Mutations in a minibinder directed at a bacterial ArsR family regulator

The target was a bacterial transcriptional regulator of the ArsR family.

Target sequence: MGFQETFKALSDPVRRDILVLLREGRMSAGDIGSHFDMTGATMSYHFKQLKNADLITETKEKNFVYYELNTSVFDELVMWFEMMKGKKNEKTDMGHSPVTTDSDCGGS

Starting binder sequence: DEEEEALAEFLREFIEIGLDPEEIEEVFEFLLELLRFIYERRIRKLRRREERERMERYLRKLLRDLREFWKKIVKAYKEIEEEAEQ

Predicted complex (target, then binder):
């Protein structure tokens, strides 16, 4: 678990603001950068720090670079926390599903 | 206990980062707000009302438990800093 790296990456408010922008969906690097009064090199540095902490994922489509919030990191945090609590209670319920219910097919 | 062992482990990591307690608290609150946003959006996509209500109750309890846990970490960290200043 990379809590140390996550907290270090998010200690800079610019990087927190980047994640706020990404809440609504993926954005191109250019679109993200347009919200900040910073050079492209400075923005690339921030993207790198967030990528290294696994807080965002990068995809390249055609000639654009896109970033997307990595929500799996939060699922891992919750799973870790629930397992820590479950060890304290011992054999509470072995049949529990993961943290969230994922509906796939069937929309009924 | 295991909660105390987890607390001690996290405390060691935060001391090594070099962030002060207020910075740690800011990041933690940001993470909780983002976690709430992500999970609330997932819950809204669930089609069955009973399932949405169950998951909303789960989320409220989860956020409360996480905040209580992190408050213990921040309190312990502040106490260590105060003792070191003596």
């Amino acid at each position: 678990m990379g809590f140390q790296e996550t907290f270090k990456a998010l200690s800079d408010p610019v990087r927190r603001d980047i994640l706020v922008l990404l809440r609504e969906g993926r954005m191109s690097a250019g679109d993200i950068g347009s919200h900040f009064d910073m050079t492209g090199a400075t923005m690339s540095y921030h993207f790198k720090q967030l990528k290294n902490a696994d807080l965002i994922t990068e995809t390249k489509e055609k000639n654009f670079v896109y970033y997307e919030l990595n929500t799996s990191v939060f699922d891992e945090l919750v799973m870790w926390f629930e397992m820590m609590k479950g060890k304290k209670n011992e054999k509470t319920d072995m049949g529990h599903s993961p943290v969230t219910t994922d509906s796939d097919c069937g929309g009924s | 206990d295991e909660e105390e062992e987890a607390l001690a482990e996290f405390l060691r990591e935060f001391i090594e980062i070099g962030l002060d307690p207020e910075e740690i608290e800011e990041v933690f609150e940001f993470l909780l707000e983002l976690l709430r946003f992500i999970y609330e959006r997932r819950i809204r996509k669930l089609r069955r009302r009973e399932e949405r209500e169950r998951m909303e109750r789960y989320l409220r309890k989860l956020l409360r438990d996480l905040r209580e846990f992190w408050k213990k970490i921040v309190k312990a960290y502040k106490e260590i800093e105060e003792e070191a200043e003596q």

All structures and outcomes described here were predicted computationally, and none was tested by experiment.

The first variant combined I24L and Y58Q. Ile24, in the binder's second helix, had grazed target Phe7, while Tyr58, in the third, had rested against target Glu82 and hydrogen-bonded to it. With these swapped in, the binder was predicted to bind much like the starting design, which was retained. Leu24 sat more closely against Phe7, whereas Gln58 left Glu82 and only brushed target Asp93. Either both changes mattered little or they offset each other.

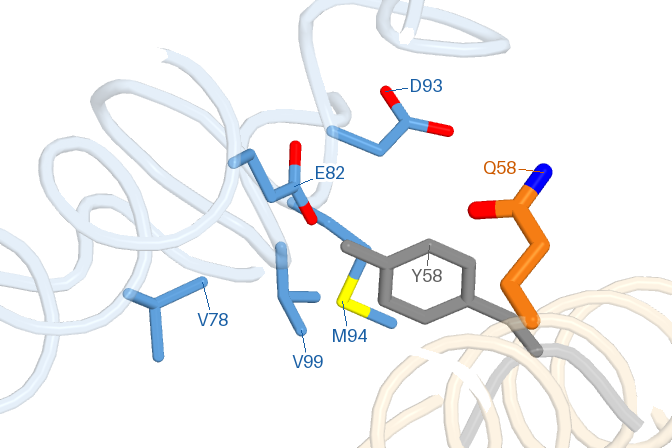
Y58Q near target Val78, Glu82 and Asp93, with the old side chain in gray, the new in orange and target residues in blue. The close-ups each come from a single predicted structure, whose polar contacts are dashed; the description keeps to bonds found in a majority of the models.

L34V and R54K came next. Leu34, in the binder's second helix, had lain against target Leu19, Arg23, Leu69 and Phe74; binder Arg54 had no persistent contact. Once these were introduced, the modelled interaction remained about the same, and the starting design stayed. The shorter Val34 reached only Phe74, and Lys54 remained unengaged. The contacts did not explain why this lost packing cost so little.

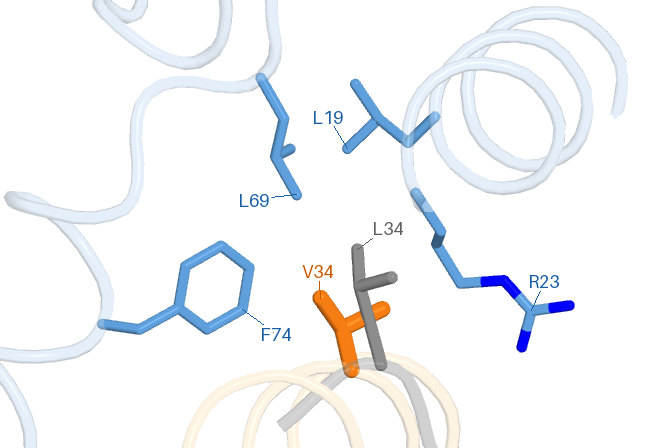
L34V with target Leu19, Arg23, Leu69 and Phe74.

Another variant paired E9R with V27I. Glu9, in the binder's first helix, had no lasting contact, while Val27, in the second, had touched target Phe7 and Leu10. The predicted outcome for engagement of the target was an improvement, and this became the best design so far. Ile27 kept those contacts and extended to target Ser11; Arg9 stayed clear of the interface. Isoleucine's extra carbon may have filled this largely hydrophobic site better, although the charge reversal could also have contributed.

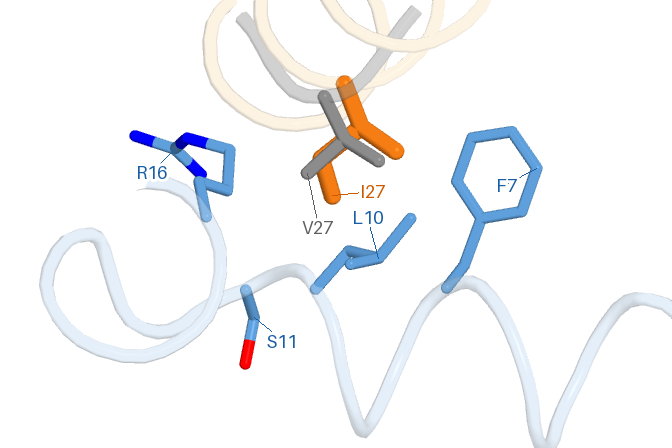
V27I with target Phe7, Leu10, Ser11 and Arg16.

F10L and L31M were added to that design. Binder Phe10 had leaned on target Phe3 and Trp80, and binder Leu31 on target Phe7, Leu10 and Phe74. The swaps gave a stronger predicted binder, and both were carried forward alongside E9R and V27I. The binder's new Leu10 kept the same aromatic partners, Met31 exchanged Phe74 for target Thr6, and binder Trp70 now reached Phe3. A smaller side chain at 10 and a flexible, unbranched one at 31 may have let the hydrophobic surfaces settle together.

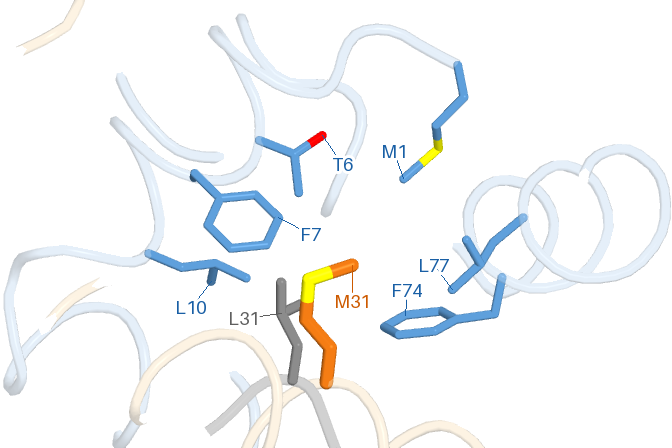
L31M with target Thr6, Phe7, Leu10 and Phe74.

A6G was then combined with Y58W. Ala6, in the binder's first helix, had lightly touched target Trp80 and Met84, and Tyr58 had been hydrogen-bonded to target Glu82. With these in place, the computed interaction weakened relative to the best design so far. Trp58 preserved the hydrogen bond and added packing against target Val78, but Gly6 only grazed Met84, and binder Glu3 lost its salt bridge to target Lys85. Glycine, which favors helices poorly, may have loosened this end of the binder.

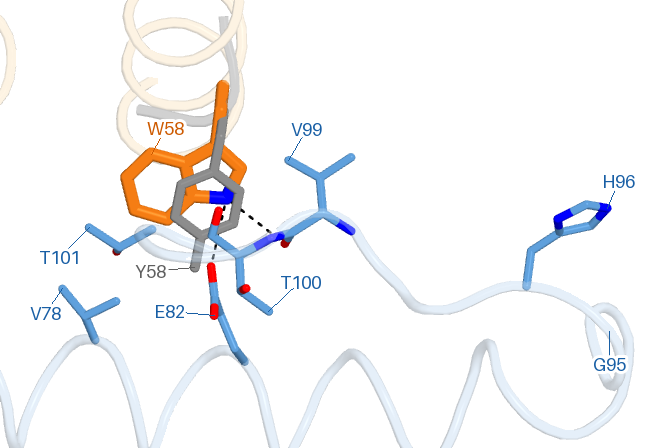
Y58W with target Val78, Glu82 and His96.

I17L and L35V were tried together. Ile17, in the binder's first helix, had contacted target Gln4 and Lys8, and Leu35, in the second, target Phe74 and Val78. The outcome was a loss in predicted engagement, so neither was kept. Leu17 retained both partners, whereas Val35 no longer reached Val78, and binder Trp70 parted from target Phe3. Altered branching at 17, shorter reach at 35 or the two together could have been responsible.

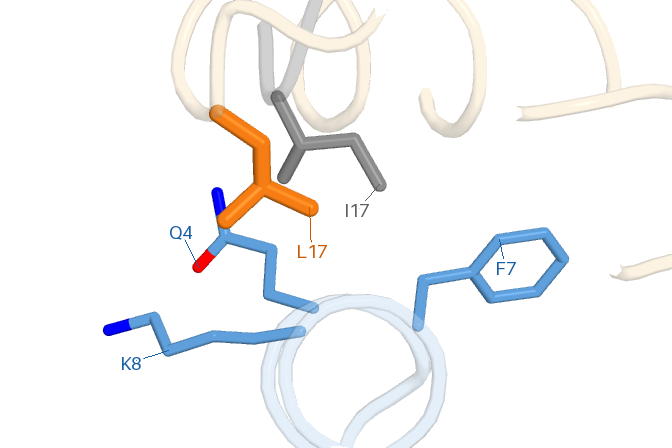
I17L with target Gln4, Phe7 and Lys8.

Y58W reappeared, now with D65E. In the binder's third helix, Tyr58 had engaged target Glu82, and Asp65 had rested on target Phe81. The resulting binder was expected to bind about as well as the best design so far, which it did not replace. Trp58 again contacted Val78 and Glu82. The longer Glu65 stayed on Phe81 and formed a salt bridge with target Lys87, while binder Glu3 lost one with target Lys88. Tryptophan thus seemed tolerable at 58, casting more suspicion on A6G in the earlier pairing.

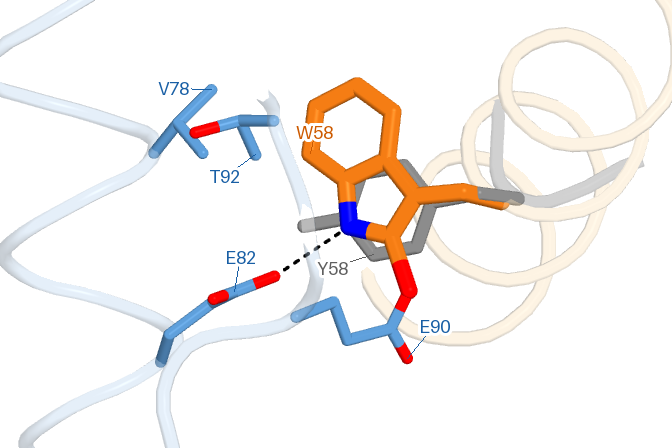
Y58W with target Val78 and Glu82, the old binder laid onto the new pose.

E2P and E13V both altered the binder's first helix. Glu2 had lain against target Lys87, and Glu13 against target Gln4, with a hydrogen bond involving the backbone. Once they were introduced, the predicted interaction persisted essentially unaltered, and neither was adopted. Pro2 only skimmed target Met84, and Val13 touched Gln4 without the hydrogen bond, which therefore appeared dispensable here. Proline is usually accommodated in a helix's first turn, which may explain its tolerance.

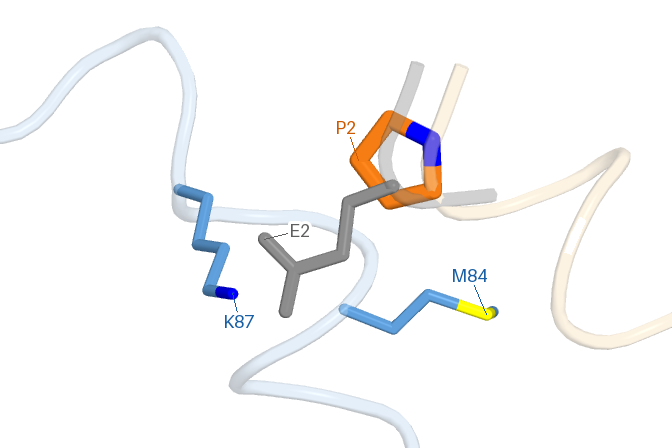
E2P with target Met84 and Lys87.

F28L and I38L fell in the binder's second helix, where Phe28 had met target Phe7 and Ile38 had covered target Leu69, Thr71 and Phe74. For modelled engagement, the result was a decline from the best design so far. Leu38 kept the same neighbors, but Leu28 made only glancing contact with Phe7. The loss of aromatic packing was a plausible cause, though a poorer fit of leucine at 38 could not be excluded.

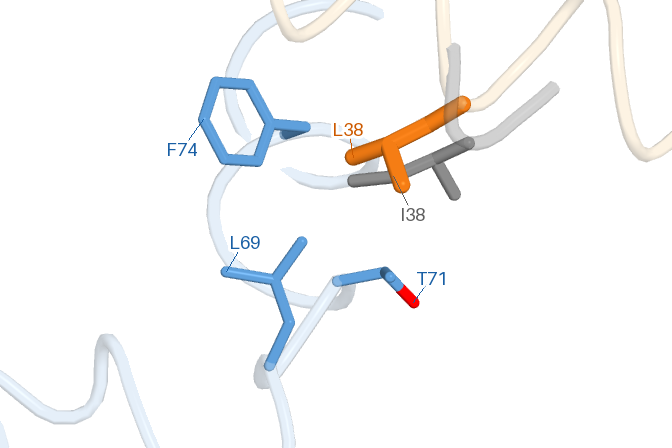
I38L with target Leu69, Thr71 and Phe74.

The next variant carried E13D and L35G. Binder Glu13 had engaged target Gln4, and binder Leu35 the hydrophobic pair of target Phe74 and Val78. Swapping these in left a much weaker predicted binder, and it was discarded. Asp13 still hydrogen-bonded to Gln4, but Gly35 scarcely reached Phe74, and binder Glu3 lost its salt bridges. Removing a side chain from the middle of the second helix probably both opened a gap and destabilized the helix, although the aspartate may have shared the cost.

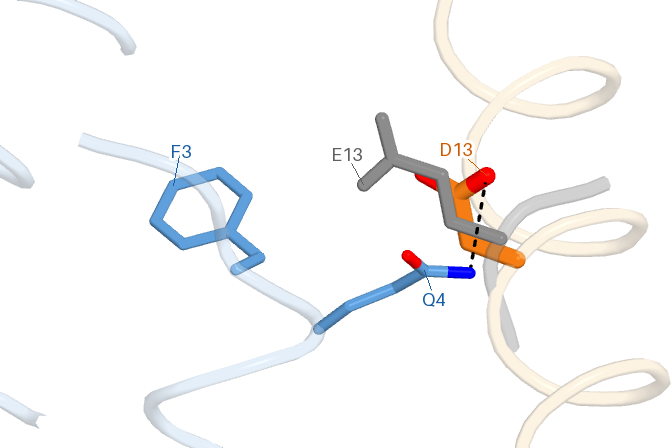
E13D with target Phe3 and Gln4.

E13Y was paired with D65T, replacing the binder's acidic residues that had touched target Gln4 and Phe81, respectively. After their introduction, the predicted interaction weakened, and the best design so far stood. The binder also shifted on the target. Tyr13 lay against Gln4 and target Phe7 and hydrogen-bonded to the target backbone at Phe3 and Gln4, while Thr65 left Phe81 and merely brushed target Lys85. The bulky ring may have gained its contacts by displacing others, such as that of binder Leu10 with Phe3; threonine also suits helices poorly.

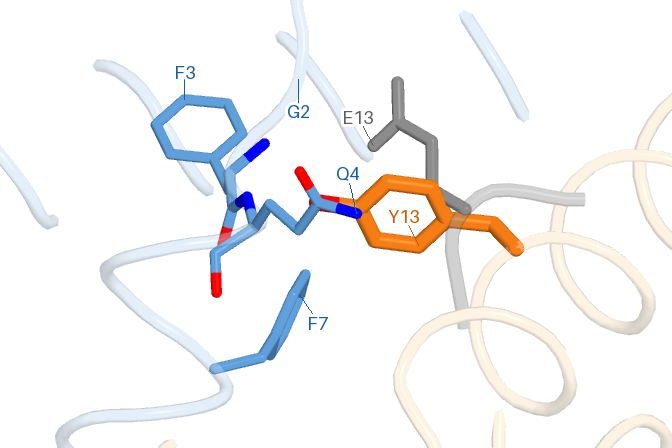
E13Y with target Phe3, Gln4 and Phe7.

D1N and F69S followed. Asp1, at the binder's amino terminus, had grazed target Lys88, while Phe69, in the third helix, had nestled against target Trp80, Phe81 and Met84. The outcome was a large loss of computed engagement, and the variant was dropped. Asn1 made no stable contact, and Ser69 retained only Phe81. A small polar side chain could hardly cover so hydrophobic a patch, making F69S the likelier cause, though it was not tested alone.

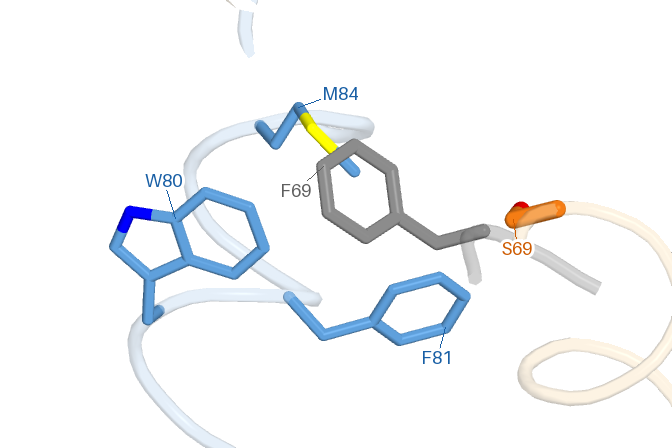
F69S with target Trp80, Phe81 and Met84.

I17V was combined with F30Y. Binder Ile17 had touched target Gln4 and Lys8, and Phe30, in the binder's second helix, had spanned target Leu10, Arg16, Leu19 and Val20. With these substitutions the binder was predicted to be weaker than the best design so far. Val17 lost Lys8. Tyr30 hydrogen-bonded to the backbone of Arg16 but gave up the target's Leu19 and Val20. Its hydroxyl may have drawn the ring away from them, and the new bond apparently did not repay the packing lost at the two positions.

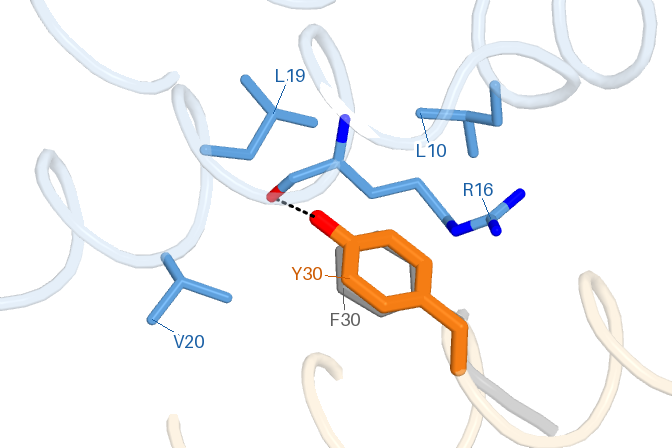
F30Y with target Leu10, Arg16, Leu19 and Val20.

E13K came with M31L, which restored the starting residue. Binder Glu13 had contacted target Gln4, and binder Met31 target Thr6, Phe7 and Leu10. Once both were made, the modelled interaction weakened, so neither was retained. Lys13 touched Gln4 without a hydrogen bond, and Leu31 returned from Thr6 to target Phe74. Since the valine variant had lost that bond without evident cost, the result was consistent with a preference for methionine at 31, although the new positive charge might also have been unfavorable.

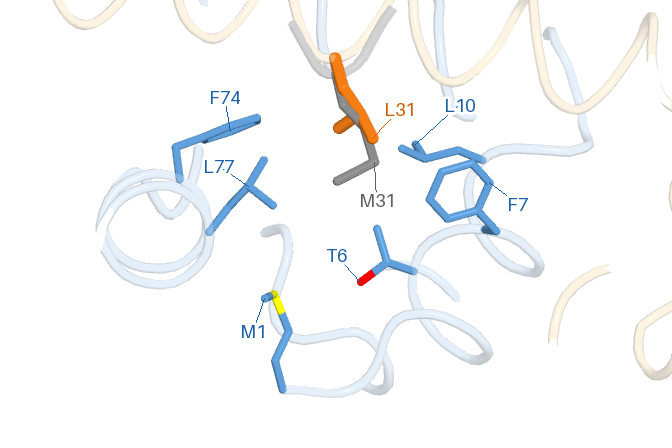
M31L with target Thr6, Phe7, Leu10 and Phe74.

A further variant contained I38Q and K61W. Binder Ile38 had sat against target Leu69, Thr71 and Phe74, whereas Lys61, in the binder's third helix, had no consistent partner. The predicted effect on engagement was a large loss against the best design so far. Gln38 hydrogen-bonded to the backbone of target Arg23 and still touched Leu69 and Phe74, but not Thr71; Trp61 found no partner. Placing an amide against hydrophobic residues was probably costly, though an indirect effect of the tryptophan remained possible.

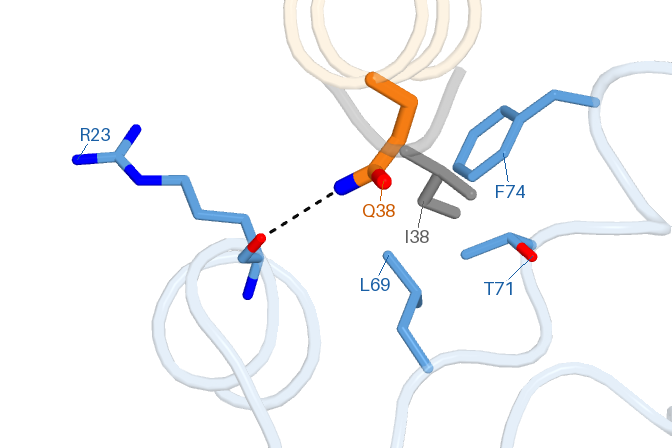
I38Q with target Arg23, Leu69, Thr71 and Phe74.

E2P and L35V, previously seen in separate variants, were then combined. Binder Glu2 had touched target Lys87, and binder Leu35 target Phe74 and Val78. With both swapped in, expected binding roughly matched that of the best design so far, which was kept. Pro2 again skimmed target Met84 and Val35 again lost Val78, while binder Met31 gained Phe74. Valine could therefore be tolerated at 35, suggesting that the earlier loss arose from I17L or from that particular combination.

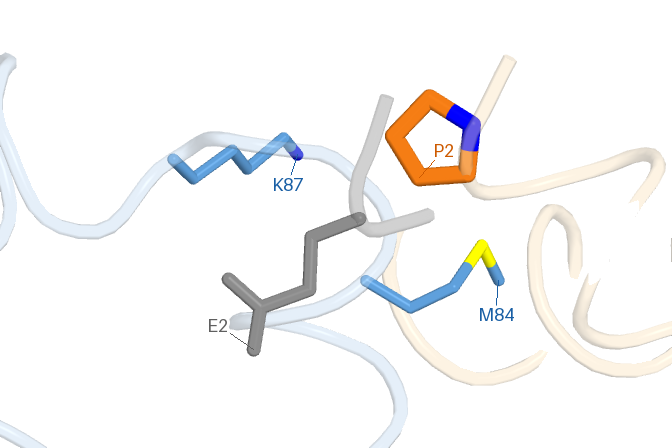
E2P with target Met84 and Lys87.

L19F was tried with M31V. Leu19, in the loop after the binder's first helix, had contacted target Phe7 and Ser11, and binder Met31 target Thr6, Phe7 and Leu10. On their introduction the computed interaction weakened, and the variant was set aside. Phe19 kept the same partners, but Val31 lost Thr6 and Phe7 and only brushed target Leu10, Phe74 and Leu77. Valine was probably too short for this site, although the larger ring at 19 may also have disturbed the fit.

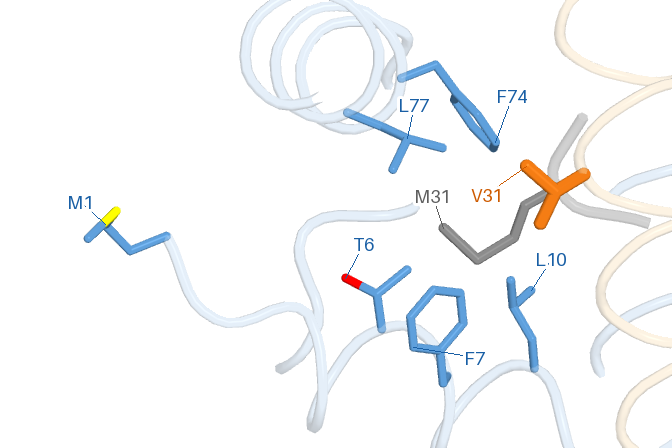
M31V with target Thr6, Phe7, Leu10, Phe74 and Leu77.

L10F, another return to a starting residue, accompanied F37L. Binder Leu10 had rested on target Phe3 and Trp80, and Phe37, in the binder's second helix, on target Arg23. The outcome was a loss of predicted engagement relative to the best design so far. Both replacements kept their partners, although binder Leu34 lost Arg23. Phenylalanine may have crowded position 10, or leucine may have offered the arginine less than an aromatic face did; the contacts could not distinguish these explanations.

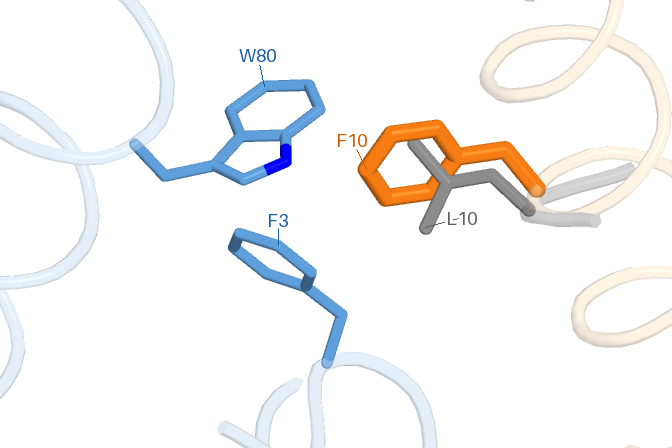
L10F with target Phe3 and Trp80.

The best design overall carried E9R, F10L, V27I and L31M. It was predicted to bind far better than the starting design, with a confidently modelled interface.

Final binder sequence: DEEEEALARLLREFIEIGLDPEEIEEIFEFMLELLRFIYERRIRKLRRREERERMERYLRKLLRDLREFWKKIVKAYKEIEEEAEQ

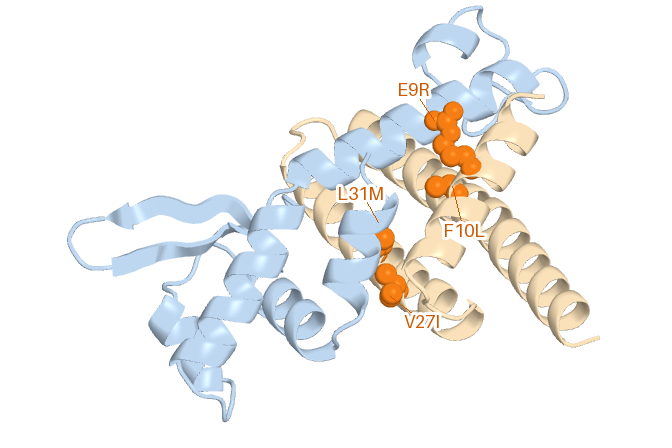
The whole final complex, with the target in pale blue, the binder in pale orange and side chains that differ from the start as orange spheres.

Taken together, the predictions favored close hydrophobic packing on the target's helices, although paired mutations left individual contributions uncertain. Around target Phe3, Phe7 and Leu10, they favored leucine at binder position 10, isoleucine at 17 and 27, flexible methionine at 31 and phenylalanine at 28 and 30, supported by binder Phe14, Leu19 and Trp70. The patch around target Leu69, Phe74 and Val78 suited aliphatic side chains, with isoleucine at binder position 38 and leucine at 35, though valine could be tolerated at 34 or 35. Target Trp80, Phe81 and Met84 appeared to want a large hydrophobic partner such as binder Phe69.

The favored design also kept salt bridges from binder Glu26, Arg41 and Arg42 to target Arg16, Glu24 and Asp75, respectively, none of which was tested by mutation. Binder positions 2 and 58 appeared more permissive. The predictions argued against glycine within the binder's helices, a short side chain at 31, and polar groups at 30, 38 or 69, even where these offered a new hydrogen bond.